The target is a ricin B lectin domain-containing protein from bdelloid rotifers. Its site is a stretch of strands and loops where exposed hydrophobic side chains lie among charged ones.

Target sequence: MIRFLNAQTERRLGSNGAGEAYGNRANNDLYQVWEIINTLDNSINLKNFASGLYLDSNGKGEVCALPGNGSTHQRWRFDGLRIINVATGGALDSNSAGAIYLLEPNGGNCQNWIREYIYE

Starting minibinder, 67 residues: DEEDEEEEAAVEAFLESRSGRALFASIRELRRSGASASEIATVFSVAVRHNGGTARATREALRRFLQ

Predicted complex (target, then binder):
Amino acid sequence: MIRFLNAQTERRLGSNGAGEAYGNRANNDLYQVWEIINTLDNSINLKNFASGLYLDSNGKGEVCALPGNGSTHQRWRFDGLRIINVATGGALDSNSAGAIYLLEPNGGNCQNWIREYIYE
Amino acid sequence: DEEDEEEEAAVEAFLESRSGRALFASIRELRRSGASASEIATVFSVAVRHNGGTARATREALRRFLQ
């Protein structure tokens, strides 16, 4: 189990029961907790602990959480602190308003996600 | 004083944890990719502050990290 803290905004990656993804004030909400599930190609799924939905992005860089579907749009890889979508190559990015989206990797702290491991 | 020792111990425990080892591995990757010292300092400070560091203990840990 893991939380992701954005190095620029100091908000945590979160979701809700409707499958919206956003950056929220860091707290102990289980919607800010994700399960890392390893896949065959050195990529991962990110399953929200509270909803059971998987972090997903479409071809337009919009990020949400959806039921698991096995697609590359739900597969991610770590590149340093960046979280890269396998389907598009886009990096998970956030701003001070808490919006979550993909952008081209740019090295900025809005794309740097600190991994906070829970339970072990 | 005694409070300072407890704060330093909490920061050291975090830095030795799985999260701290992941942080240092990630910082090495940031350096290889050309991230600035300022960006790296921010990442380190944010991580420590949110994981047991007071503002003072975080500044002390950052000072040592940058030396």

The binder's second and third helices cover the target's L5, L81 and I114, with polar contacts to target E10, R115 and E116 around them. All structures and binding outcomes here come from computation, and none from measurement. Each mutant is made from, and compared with, the incumbent: the best design so far.

## S19T

In the binder's helix 2, S19 hydrogen-bonds to the backbone of target Y117. Can threonine do the same job?

The calculation disfavors it. T19 keeps the hydrogen bond and also rests against target E116, so the contacts do not explain the loss.

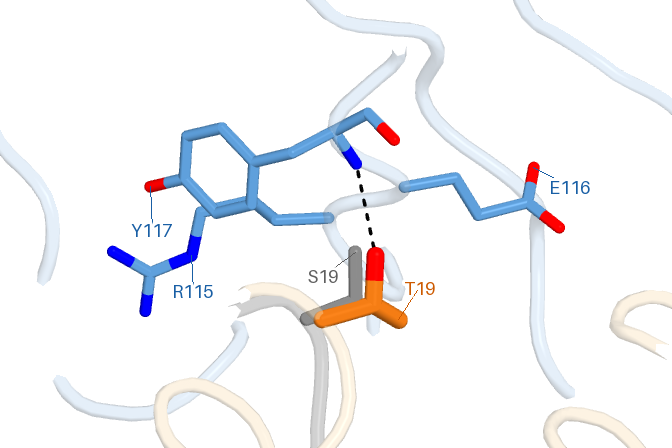
S19T beside target R115, E116 and Y117, with the old side chain gray, the new one orange and target residues blue. In every panel, a dashed line is a polar contact in that particular model; the description keeps to bonds found in a majority of the models.

## F24L

Binder F24, also in helix 2, makes no lasting contact with the target. Does a leucine here matter?

F24L is favored and becomes the incumbent. Leucine has no steady target contact either, so any benefit may lie in the binder's own packing.

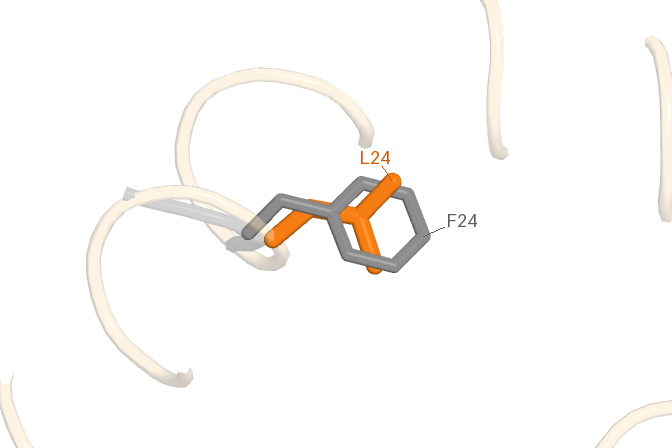
F24L, with no target residue near enough to draw.

## V43W

From the binder's helix 3, V43 sits against target L81 and I114. How does tryptophan fare on this hydrophobic patch?

It is strongly disfavored, and the binder can no longer be placed reliably. The large ring probably overfills a space that suits valine.

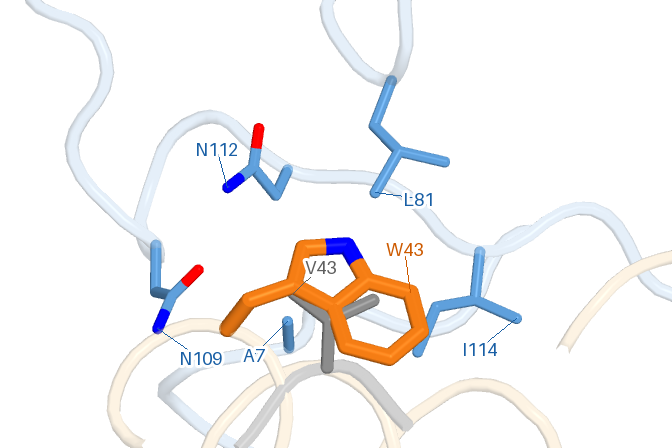
V43W laid onto the incumbent's pose, among target A7, L81, N109, N112 and I114.

## E39R

Binder E39, in helix 3, only grazes target G107, G108 and N109. What happens when arginine reverses its charge?

The calculation disfavors this heavily and finds no convincing arrangement of the complex. Such light contacts say little about why, though arginine's charge or length may be unwelcome.

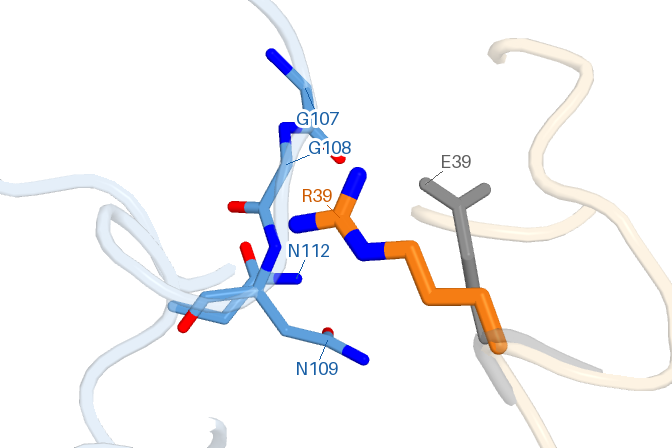
E39R overlaid on the incumbent's pose, near target G107, G108, N109 and N112.

## N51S

N51, in the binder's helix 3, hydrogen-bonds to target E116. Will serine serve as well?

This mutant is disfavored. S51 holds no steady contact with the target, presumably because it is too short to reach the glutamate.

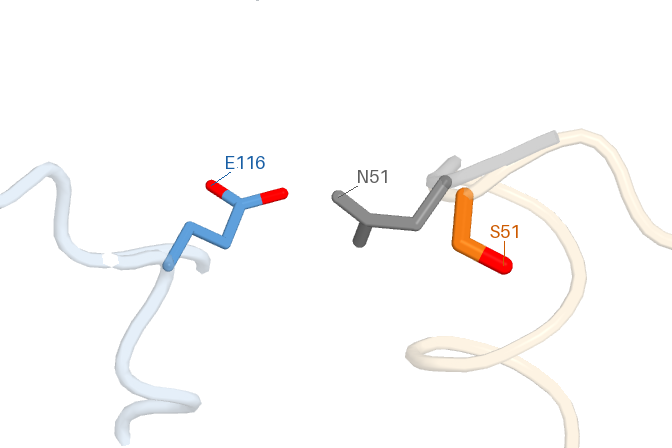
N51S next to target E116.

## S26H

In helix 2, binder S26 touches target L81 and hydrogen-bonds to R115. What does histidine do here?

S26H is disfavored by the calculation. The binder adopts a different pose, with H26 against target L53 and P67, suggesting that the rigid ring fits the original spot poorly.

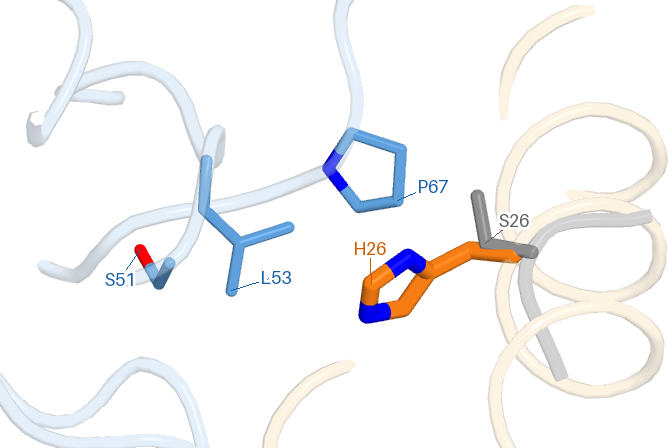
S26H with the old binder laid onto the new pose, near target S51, L53 and P67.

## R18M

Binder R18, in helix 2, lies against target Y117. Can methionine, long but uncharged, stand in?

The substitution is disfavored, even though M18 touches both target Y117 and Y119 and makes a backbone hydrogen bond to the latter. The lost positive charge may matter near the target's acidic E120.

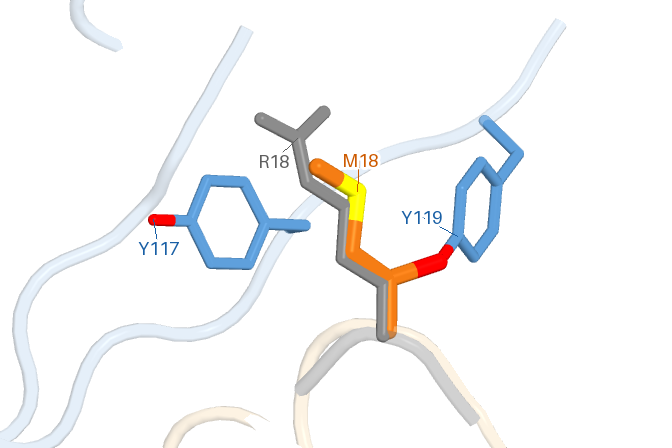
R18M with target Y117 and Y119.

## T42I

T42, in the binder's helix 3, brushes target A7 and N109. How is the more hydrophobic isoleucine received?

It is disfavored by a wide margin, leaving no dependable pose. Both residues branch at the beta carbon, so the likely trouble is added bulk or the missing hydroxyl.

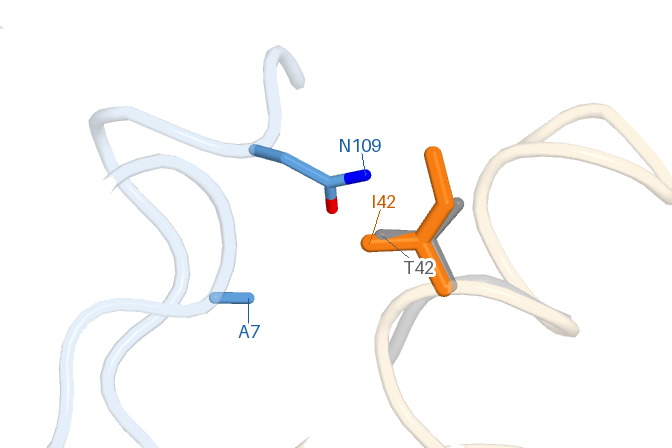
T42I placed on the incumbent's pose, beside target A7 and N109.

## R18E

What if binder R18, resting on target Y117, becomes glutamate?

The calculation strongly disfavors the change. E18 still touches Y117, which points to charge: with target E116 and E120 nearby, an acid plausibly costs more than neutral methionine does.

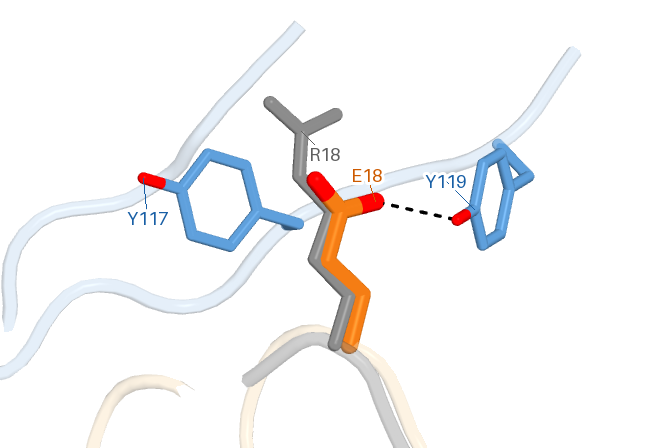
R18E alongside target Y117 and Y119.

## V43Y

Does tyrosine suit the place where binder V43 meets target L81 and I114?

V43Y is heavily disfavored, and its placement on the target is uncertain. As with tryptophan, an aromatic ring seems too big for this position.

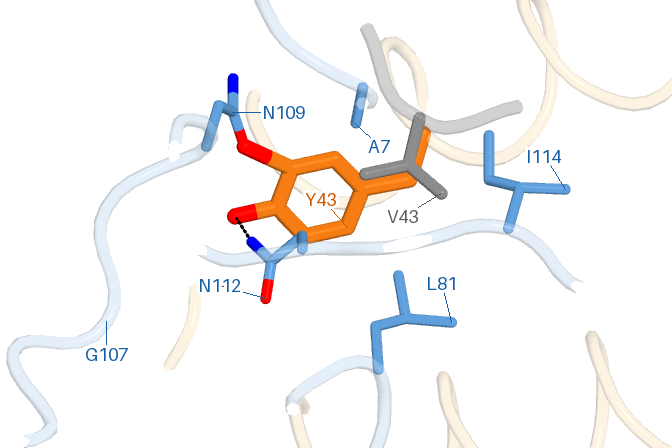
V43Y among target A7, L81, G107, N109, N112 and I114.

## R18P

Proline offers a compact ring where binder R18 leans on target Y117. How does that trade go?

It is disfavored. P18 hardly reaches the tyrosine and carries no charge, and either could account for the drop. Proline may also disturb the helix.

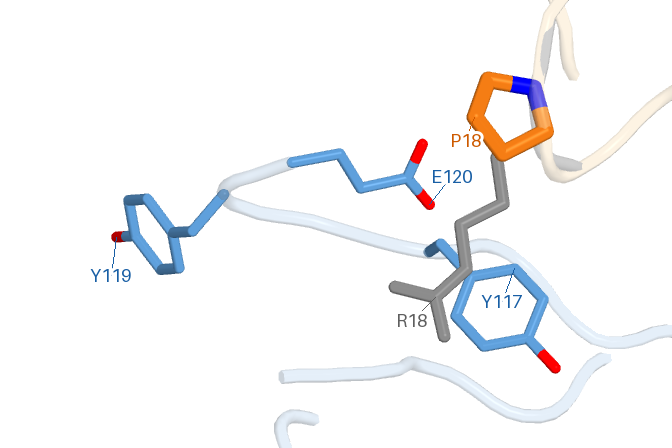
R18P near target Y117, Y119 and E120.

## S26M

Binder S26 contacts target L81 and hydrogen-bonds to R115. What comes of exchanging it for methionine?

The calculation favors S26M, which joins F24L in the incumbent. M26 lies across target L81, I114 and R115, and its flexible chain probably fits where histidine's ring cannot.

The surroundings shift too. Binder E29 gains a salt bridge to target R115, binder A22 meets target Y117, and binder R18 moves from Y117 to Y119. The hydrogen bonds from binder S19 and N51 disappear.

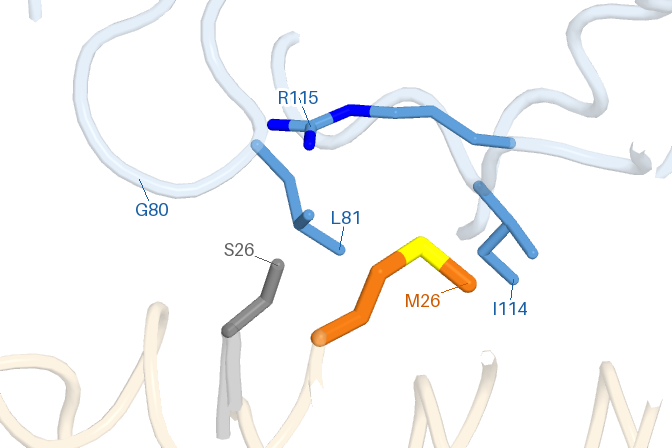
S26M with target G80, L81, I114 and R115.

## H50V

In helix 3, binder H50 rests on target L5 and E10 and hydrogen-bonds to the latter. Is valine a useful replacement?

This mutant is disfavored. V50 keeps only the L5 contact, likely because it is too short to cover both residues. The hydrogen bonds from binder S19 and N51 return, but binder E29 loses its salt bridge.

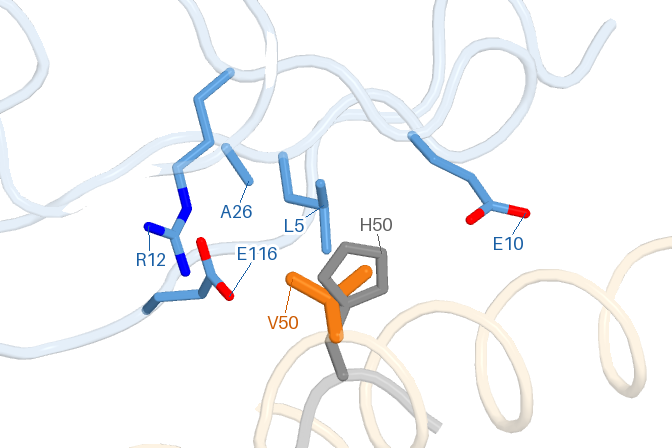
H50V amid target L5, E10, R12, A26 and E116.

## T42S

Binder T42 now sits against target N109. What follows when serine removes its methyl group?

The calculation disfavors it sharply. S42 only skims target A7 and N109, while binder M26 loses target I114 and binder E29 loses its salt bridge. Taken with T42I, this suggests a close fit to threonine's size and shape.

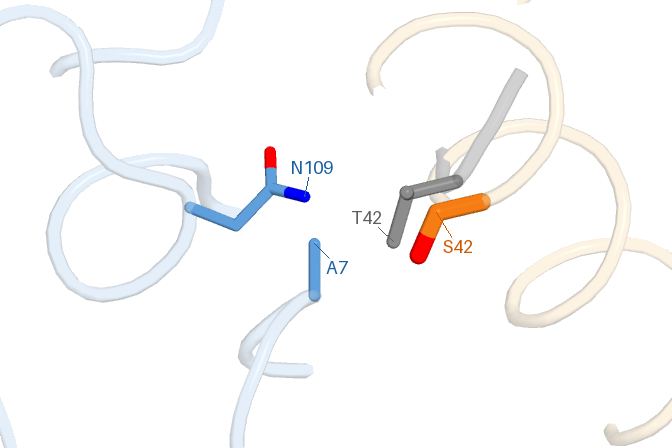
T42S beside target A7 and N109.

## E39K

In the incumbent, binder E39 touches target G107 and hydrogen-bonds to N112. Can lysine take its place?

E39K is strongly disfavored, with no trustworthy pose. Like arginine, lysine is long, positive and unable to accept a side-chain hydrogen bond, which may explain both results.

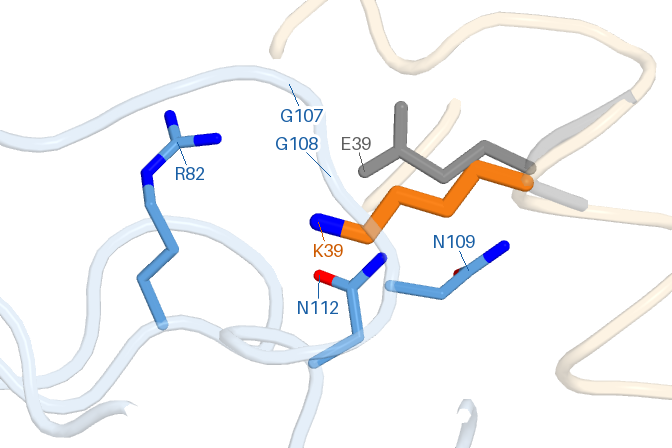
E39K superimposed on the incumbent's pose, near target R82, G107, G108, N109 and N112.

## H50F

Binder H50 covers target L5 and E10, with a hydrogen bond to E10. How does phenylalanine, a ring without polar atoms, compare?

It is favored by the calculation and is carried forward. F50 keeps contact with both residues and also reaches target A26. Given valine's result, a broad, flat surface appears to matter more here than the hydrogen bond.

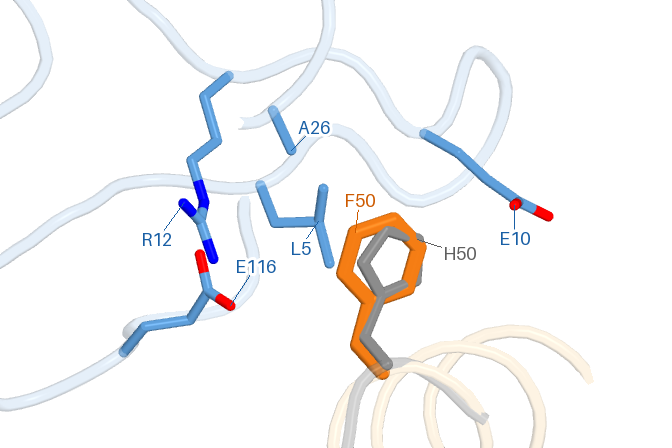
H50F surrounded by target L5, E10, R12, A26 and E116.

## R49V

Next door in helix 3, binder R49 forms a salt bridge with target E10. What does valine do in this position?

The substitution is heavily disfavored, and the predicted pose becomes unreliable. Losing the charge pair is the likeliest cause, especially as binder F50 offers that glutamate no polar partner.

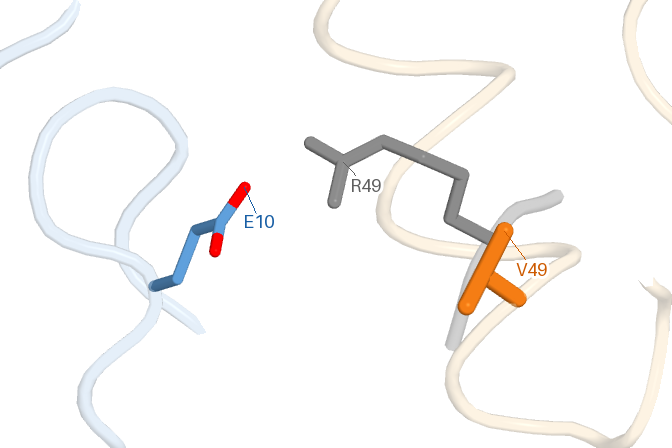
R49V set onto the incumbent's pose, with target E10.

## M26S

Binder M26 spans target L81, I114 and R115. With F50 in place, how does a return to serine fare?

The calculation strongly disfavors it. S26 touches L81 and regains its hydrogen bond to R115, but misses I114. Binder S19 and E29 pick up hydrogen bonds to the target's backbone, while the E29 salt bridge and the packing of binder A22 and E39 are lost. The hydrogen bonds apparently cannot make up for what methionine supports.

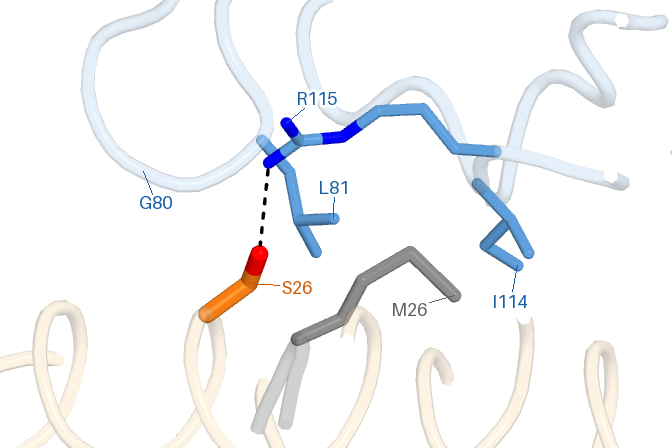
M26S with target G80, L81, I114 and R115.

## The best design and its lessons

The best design carries F24L, S26M and H50F. The calculation strongly favors it over the start and predicts its interface with confidence.

Its sequence: DEEDEEEEAAVEAFLESRSGRALLAMIRELRRSGASASEIATVFSVAVRFNGGTARATREALRRFLQ

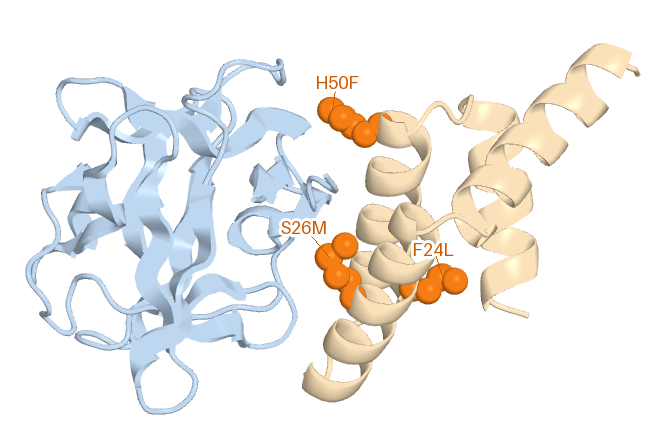
The whole final complex, with the target pale blue, the binder pale orange and side chains that differ from the start as orange spheres.

The predictions favor a well-fitted hydrophobic center over target L5, L81 and I114. On the binder, that means flexible methionine at 26, compact valine at 43 and phenylalanine at 50, supported by L30, V46 and A47, which are untested. Away from the interface, leucine is preferred to phenylalanine at 24.

Around that center, they favor matched polar partners: binder R49 with target E10, binder E39 with target N112, and binder T42 against target N109. Arginine is the best residue tried at binder position 18, beside the target's tyrosines, and binder E29 adds a modelled salt bridge to target R115.

The binder substitutions to avoid, by these predictions, are aromatics at 43, charge reversals at 18 or 39, isoleucine or serine at 42, valine at 49 or 50, and serine or histidine at 26.